Side-chain replacements in a minibinder for IalB

The target is the invasion associated locus B (IalB) protein from Acuticoccus.

Target sequence: MRSIAALILILFPLSASAQVPQLLQQYGDWEAYRYEANGKTTCYVLTKPKTLAPPNRNHGDVFFFLTTRPGDDVTNEASVLVGYPFAPDSTVTVDIDGREFTMFTKDDGAWVESPADEAQLVAAMRAGSRMTVKGKSARGTETTYTFSLSGVTAGSDRISSGCKN

Starting minibinder sequence: MIEKFLVKQIFTSEFRRVIEKYGPKAIKPLFKQKNEFLKIFEELVEEYGEEEGIKLIKEIMEAYAESQ

Predicted structure:
Amino acid sequence: MRSIAALILILFPLSASAQVPQLLQQYGDWEAYRYEANGKTTCYVLTKPKTLAPPNRNHGDVFFFLTTRPGDDVTNEASVLVGYPFAPDSTVTVDIDGREFTMFTKDDGAWVESPADEAQLVAAMRAGSRMTVKGKSARGTETTYTFSLSGVTAGSDRISSGCKN
Amino acid sequence: MIEKFLVKQIFTSEFRRVIEKYGPKAIKPLFKQKNEFLKIFEELVEEYGEEEGIKLIKEIMEAYAESQ
């Protein structure tokens, strides 16, 4: 008896675009990508931290994203991915030029709760040069990441205007 | 990396929309169940695919919010 997975594979070989994110361009310290899966397009910009604290710890892969999914009416959704689970019910704080923003956590990810606060965060990112992100791991380690904002405006504009399904 | 994280991003977008639709009464009950709804969503996507999974998790969360 063939598995349902085999039938799904036959039904879903619609395009090669369901495979690997395509680098669109580097904008300063931010990389813009296009990803297509299940007939939908996702575009995002990401950057890695310039510094990670504490040093001498395995943080895994750490990224800050802005994501646009036009088919879902999502534009410039801010998120953080780390290589470890965040402490349950903890928050992540983002500081740009002394202005603080809060993100809720789930597993290894963090997001802004309200669209209004997210719009303010994105505006601060576009106006700033450096961003500090602080969180707490499930093991109890307090973490601090600094990110460059060089290129985030151009990258954000690219994914907002050039990401169509 | 992005494929697995994208599932969580999609869930989060729908979760935020349900909170916004049902207002302050639904915030605390929905956040209390956030982890279970994400687990259900991941299972629905595996079983029925992304498009149907999104439709179903939205209906589940809305029904829960309405019951609060």

All structures here, and all verdicts on whether a change strengthens, weakens or preserves binding, are computed rather than measured.

The first design makes the replacement F5W in the starting binder, and predicted binding is reduced. Phe5, in the binder's first helix, nestles against the target's Phe65, Ser79, Leu81, Gly109 and Trp111, a largely hydrophobic patch of beta strands. With tryptophan, the model cannot place the binder reliably, which suggests that the larger ring does not fit. The starting sequence remains the template, meaning the best design so far, on which the next is built and against which it is judged.

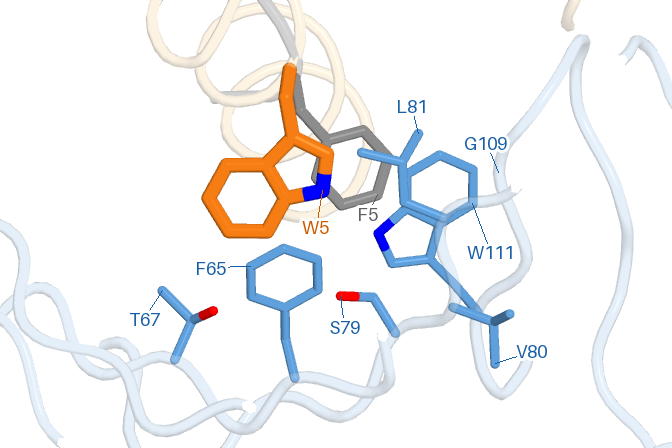
F5W, with the old side chain in gray, the new one in orange and target residues in blue, including Phe65, Leu81 and Trp111. Here and below, any dashes link polar atoms that lie close in one sampled model; the discussion ignores those that don't recur across predictions.

With I10R, computed binding goes up sharply. The binder's Ile10, in the first helix, rests against the target's Arg69. Arginine keeps that contact and adds a salt bridge to the target's Asp72, which appears to outweigh the cost of sitting near its positive Lys40 and Arg69. Contacts also shift elsewhere, with the binder's Phe5 now reaching the target's Val80. I10R is carried forward in the template.

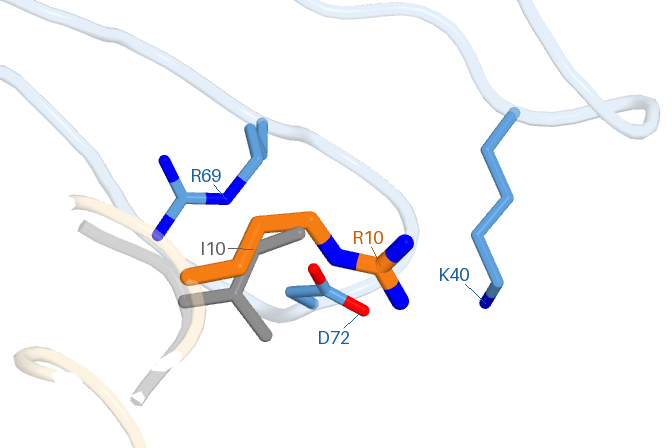
I10R beside the target's Lys40, Arg69 and Asp72.

F5I makes the design far less likely to bind, by the model. The binder's Phe5 ring spans the target patch around Phe65, Leu81 and Trp111, whereas the isoleucine version yields no dependable complex. Isoleucine is hydrophobic too, but smaller and branched. Taken with the tryptophan result, this implies that the patch selects for size and shape as well as greasiness.

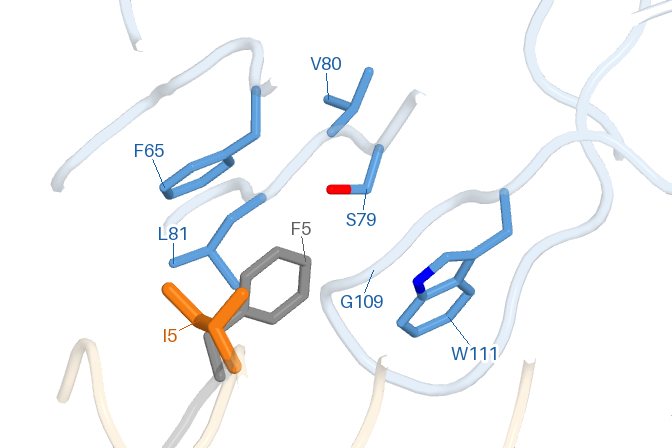
F5I among the target's Phe65, Val80, Leu81 and Trp111.

Predicted binding is greatly reduced by S13K. Ser13, in the binder's first helix, hydrogen bonds to the target's Arg69 and Glu77. Lysine gives up those bonds and lies against the target's Val74, forming no salt bridge with Glu77. It is probably too long for a spot that suits a short hydroxyl, and new bonds from the binder's Leu6 backbone and Gln9 to Arg69 do not compensate.

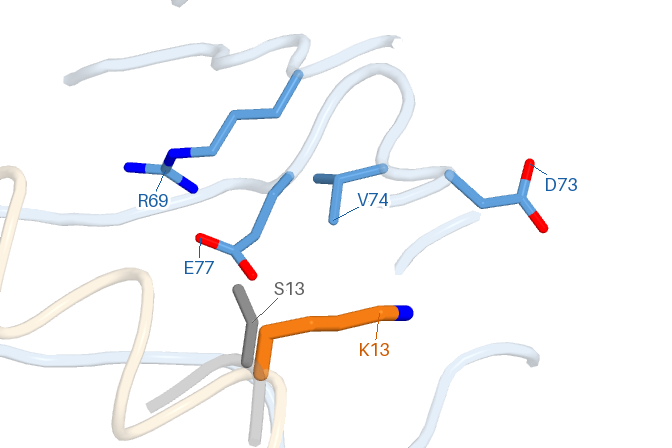
S13K with the target's Arg69, Val74 and Glu77.

The next design carries Q9F, and computed binding goes down steeply. The binder's Gln9 extends from the first helix to hydrogen bond with Thr67 and Ser79 on the target's strands. With phenylalanine, the binder's position becomes uncertain. A likely reason is that the bulky ring offers those target hydroxyls no comparable partner.

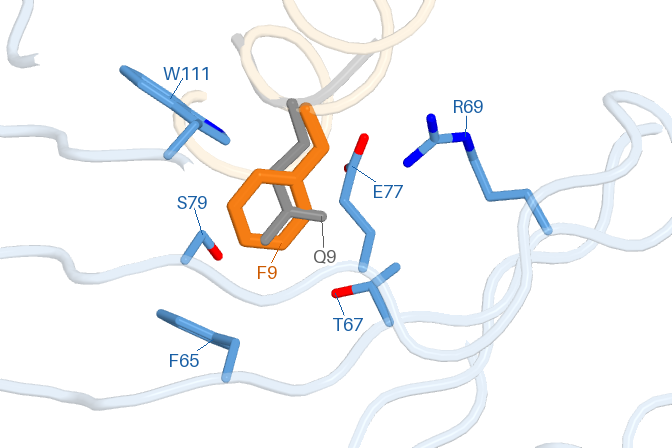
Q9F and the surrounding target residues, including Thr67, Arg69 and Ser79.

E51M, in the binder's third helix, also leaves predicted binding much reduced. Glu51 lies against the target's Asn38 and Lys40, and methionine does the same. Farther away, contacts with the target's Lys106 rearrange, and the binder's Lys34 loses a salt bridge to the target's Asp89. Removing a negative charge near Lys40 may matter, but the local contacts do not explain so large a drop.

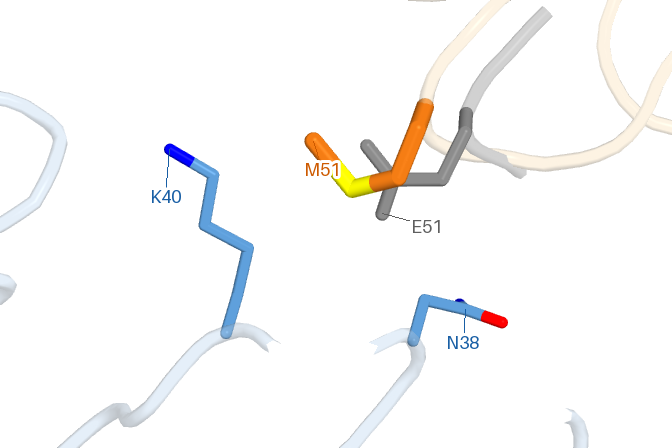
E51M next to the target's Asn38 and Lys40.

After R17K, predicted binding is essentially unchanged. Arg17, in the binder's first helix, hydrogen bonds to the backbone of the target's Asp72 and Asp73. Lysine keeps the bond to Asp72, while the binder's Gln9 gains one to the target's Arg69. Either long, positive donor seems adequate, and the template keeps arginine.

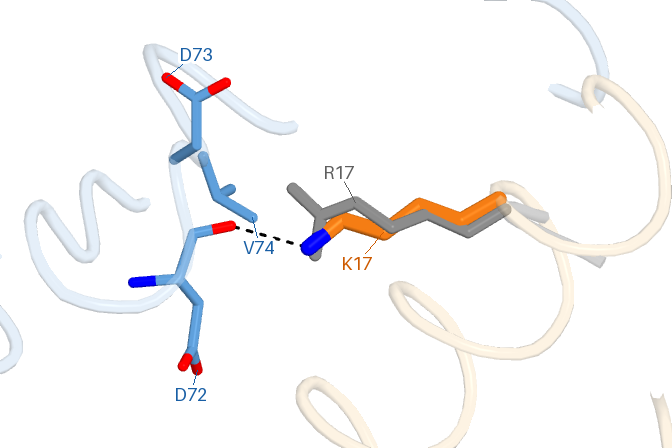
R17K near the target's Asp72, Asp73 and Val74.

The model rates the L6P design much less likely to bind. The binder's Leu6 sits against the target's Tyr35 and Tyr44, and with proline no trustworthy arrangement of the two proteins emerges. Proline lacks leucine's reach and the backbone NH that helices use for hydrogen bonding, so it may both remove that packing and distort the first helix.

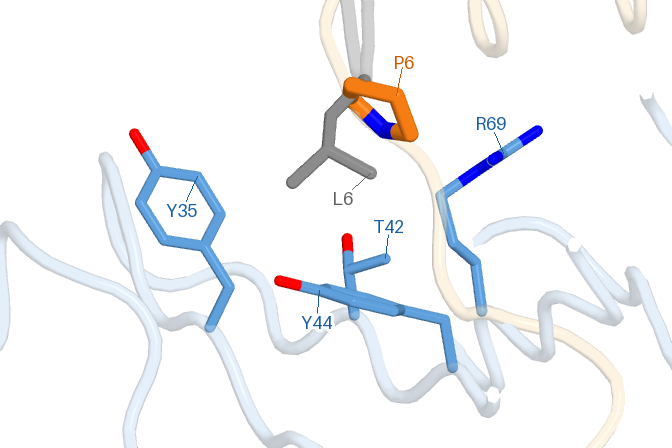
L6P laid onto the template's pose, with the target's Tyr35, Thr42, Tyr44 and Arg69.

Predicted binding is improved by I27K. Ile27, in the binder's second helix, only grazes Glu113 in a target loop. Lysine lies along that glutamate and forms a salt bridge with it. No other contacts change, so the added packing and charge pairing are the likely source of the gain. The template now carries I10R+I27K.

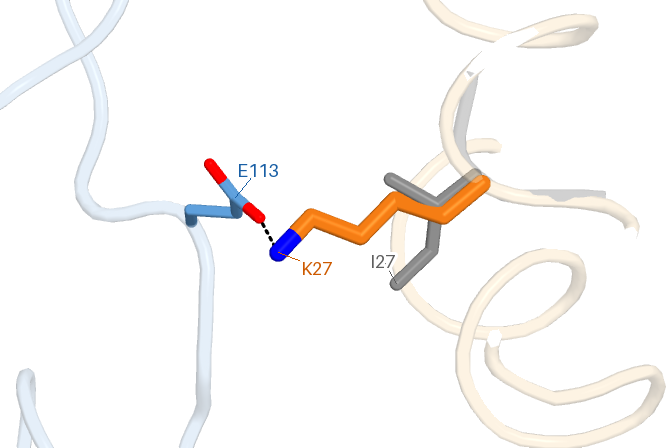
I27K beside the target's Glu113.

With R10Q, computed binding goes down. Glutamine still leans on the target's Arg69, but the salt bridge from the binder's Arg10 to the target's Asp72 is gone, and the binder's Glu51 loses touch with the target's Lys40. Isoleucine, glutamine and arginine all contact Arg69, so arginine's advantage most plausibly comes from pairing with Asp72.

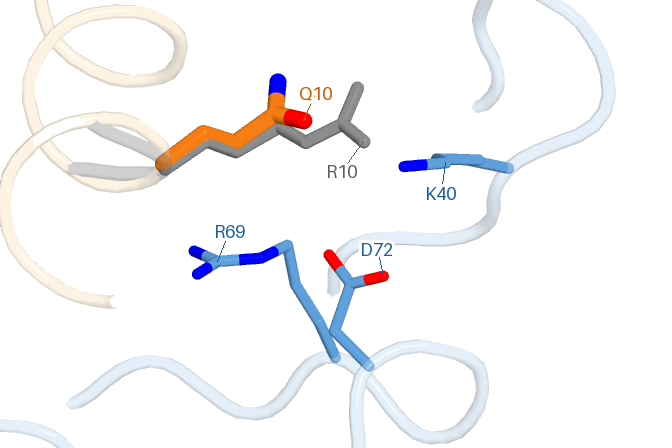
R10Q with the target's Lys40, Arg69 and Asp72.

L38W leaves the design about as likely to bind as the template, by the model. Leucine and tryptophan at this second-helix position both touch the target's Lys106, so the larger ring finds no new partner. The binder's Lys8 loses its salt bridge to the target's Asp107 with no evident net cost. The position seems to tolerate bulk, and Leu38 stays.

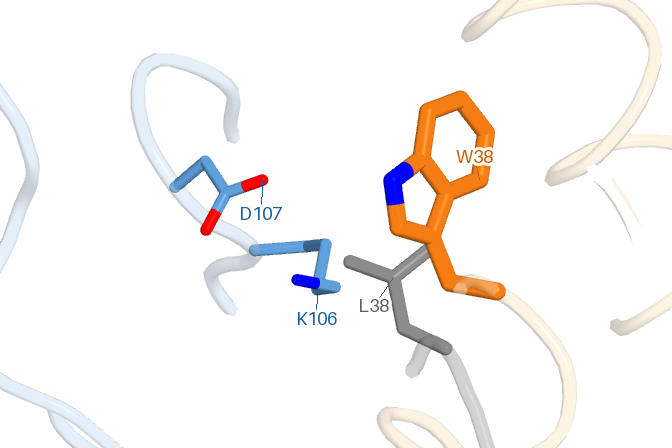
L38W near the target's Lys106 and Asp107.

Computed binding also holds steady with N35D. Asn35, in the binder's second helix, contacts the target's Lys106, and aspartate adds a salt bridge to that contact. A charge pair need not bring a net gain, perhaps because both groups give up favorable interactions with water to form it. The replacement is not kept.

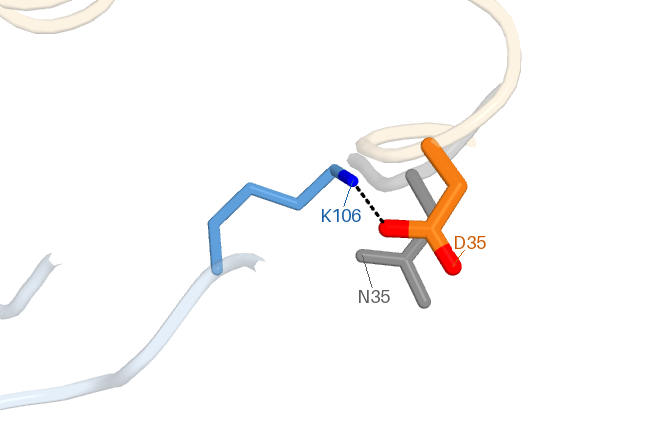
N35D next to the target's Lys106.

R17K is tried again, now on the template containing Lys27, and predicted binding is about the same. Here both arginine and lysine hydrogen bond to the backbone of the target's Asp72, and the binder's Gln9 again picks up a bond to the target's Arg69. The two side chains look interchangeable in either background, and Arg17 remains.

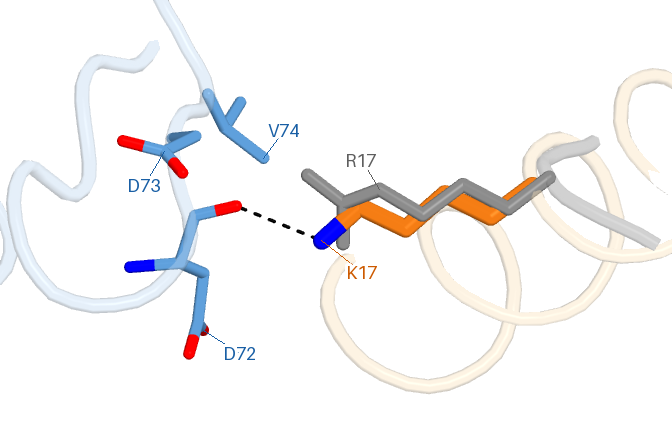
R17K on the I10R+I27K template, with the target's Asp72, Asp73 and Val74.

F31D reduces predicted binding. Phe31, in the binder's second helix, lies against the target's Phe104 and Glu113. Aspartate loses this packing and brings a negative charge close to Glu113. Both the missing aromatic surface and the repulsion could contribute, and this design alone cannot separate them.

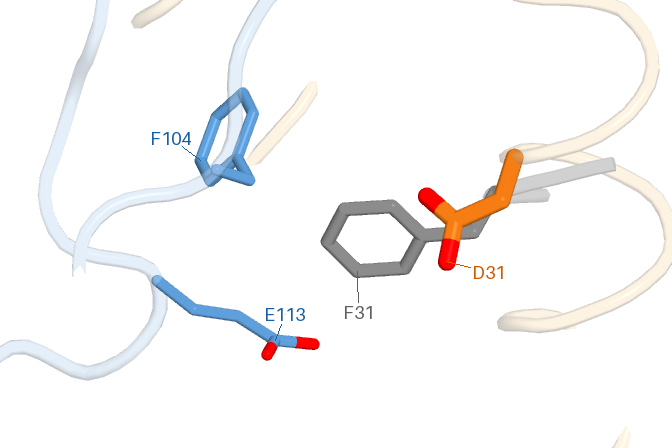
F31D with the target's Phe104 and Glu113.

The F15V design is less likely to bind, according to the model. The binder's Phe15 reaches the target's Phe104 from the first helix, while valine makes no lasting contact with the target. The neighboring binder residue, Arg16, also loses its hydrogen bond to the backbone of the target's Val112. The large ring may both cover Phe104 and help seat this part of the helix.

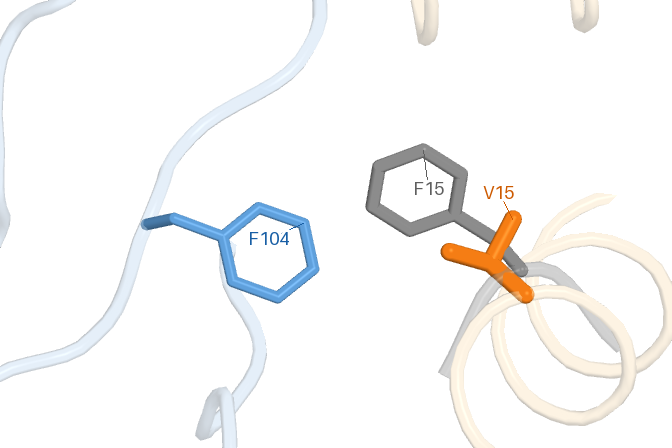
F15V and the target's Phe104.

Computed binding goes down with F31K. Lysine forms a salt bridge to the target's Glu113, but gives up the contact that Phe31 makes with the target's Phe104, and the binder's Lys27 no longer lies along Glu113. New hydrogen bonds elsewhere do not make up the difference. Since either charge at position 31 does worse than phenylalanine, the ring's packing against Phe104 is probably what counts.

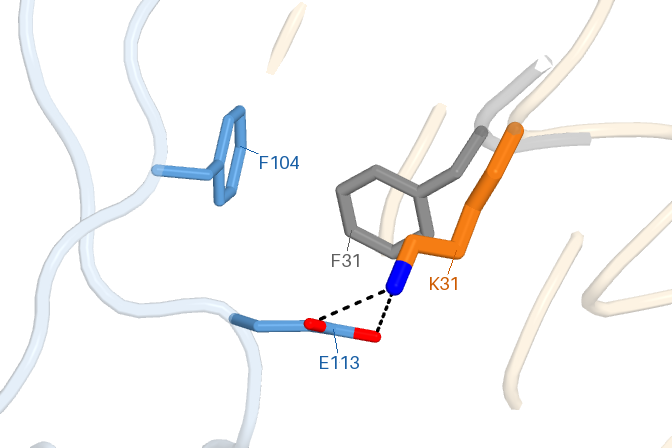
F31K beside the target's Phe104 and Glu113.

With K34Y, predicted binding is improved. Lys34, in the binder's second helix, forms a salt bridge to the target's Asp89, touches its Phe104 and Lys106, and hydrogen bonds to its Thr105 backbone. Tyrosine retains only the Lys106 contact, so its own contacts do not explain the gain.

The benefit may be indirect. The binder's Lys8 gains a hydrogen bond to the target's Lys106 backbone, and the binder's Gln9 and Leu6 backbone bond to the target's Arg69. In exchange, Lys8 lets go of the target's Asp107 and the binder's Ser13 lets go of Arg69. K34Y joins the template.

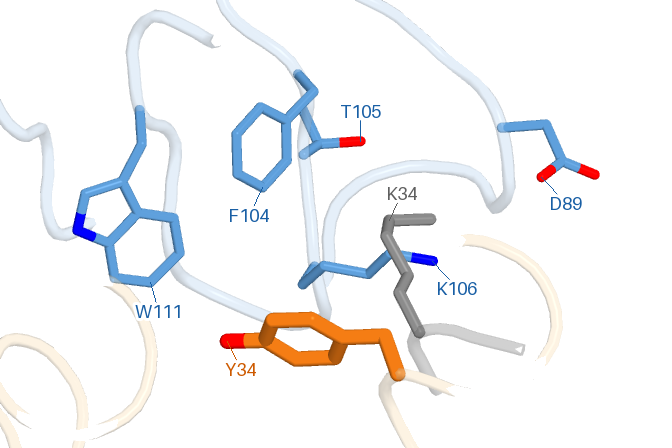
K34Y among the target's Asp89, Phe104, Thr105, Lys106 and Trp111.

T12L lowers computed binding. Thr12, in the binder's first helix, sits against the target's Phe104 and Trp111, and leucine touches the same rings. However, the binder's Phe5 loses contact with the target's Val80 and Gly109, and the binder's Phe31 backbone loses a hydrogen bond to the target's Lys106. Although the binder's Lys8 regains its bridge to the target's Asp107, the bulkier leucine may nudge nearby surfaces apart.

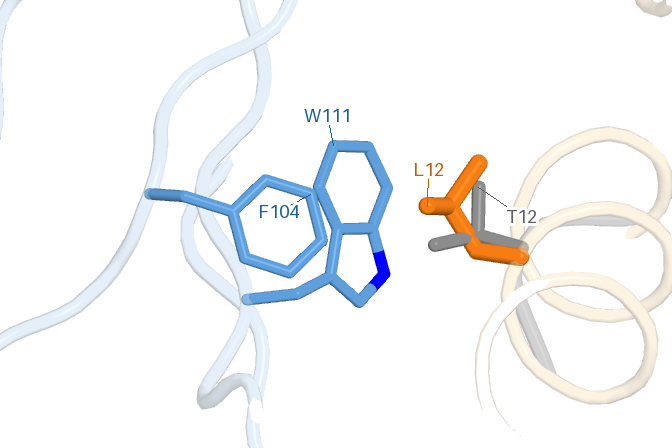
T12L with the target's Phe104 and Trp111.

K8E makes binding less likely, by the model. Lys8, in the binder's first helix, forms a salt bridge with the target's Asp108, bonds to its Lys106 backbone and rests on its Trp111. Glutamate keeps only the Trp111 contact and puts a negative charge beside Asp108, probably turning attraction into repulsion. The binder's Phe5 also slips away from the target's Val80, and the template keeps Lys8.

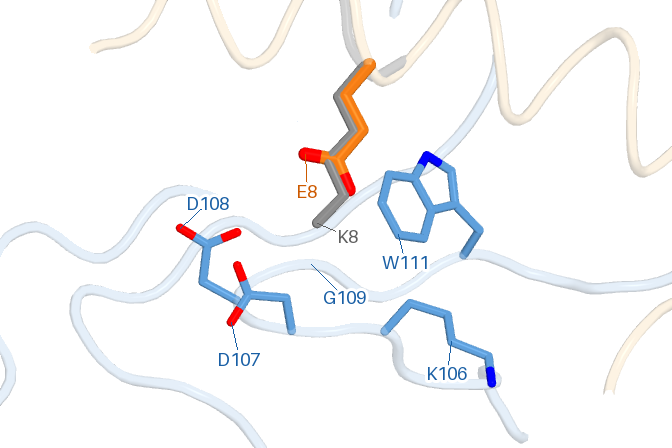
K8E near the target's Lys106, Asp107, Asp108 and Trp111.

The best design overall is I10R+I27K+K34Y. Its predicted binding is greatly improved over the starting binder's, and its interface is modelled with confidence.

Final sequence: MIEKFLVKQRFTSEFRRVIEKYGPKAKKPLFKQYNEFLKIFEELVEEYGEEEGIKLIKEIMEAYAESQ

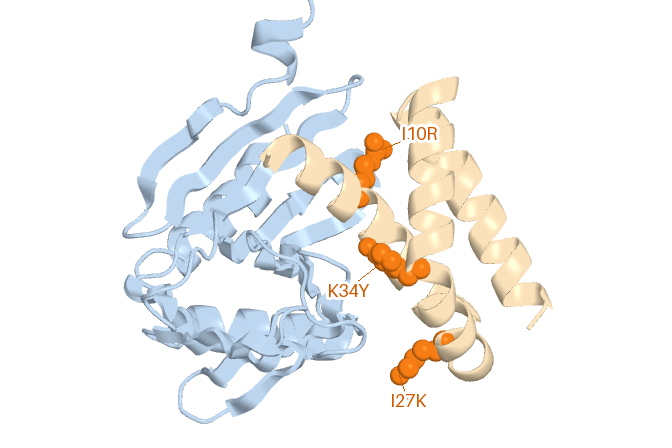
The final complex, with the target in pale blue, the binder in pale orange and the side chains that differ from the start as orange spheres.

Against this target, the predictions favor a binder whose first helix fits closely onto the strands. Binder position 5 does best with phenylalanine against the target's Phe65, Leu81 and Trp111, and position 6 with leucine against its Tyr35 and Tyr44. Glutamine at 9 and serine at 13 supply hydrogen bonds to the target's Thr67, Ser79 and Glu77, while a compact threonine suits position 12. Phenylalanines at 15 and 31 are preferred near the target's Phe104.

Around that center, the predictions favor positive side chains facing the target's acids: Lys8 to Asp108, Arg10 to Asp72 and Lys27 to Glu113. The binder's Arg16 similarly pairs with the target's Glu77 and Glu118, though no replacement tests it. Tyrosine is preferred to lysine at binder position 34 and glutamate to methionine at 51, for less clear reasons, while positions 17, 35 and 38 tolerate the alternatives tried.

The changes to avoid, by these predictions, are proline at binder position 6, resizing the ring at 5, extra bulk at 9, 12 or 13, a negative charge at 8, and giving up the aromatic side chain at 15 or 31, even when the replacement at 31 brings a salt bridge.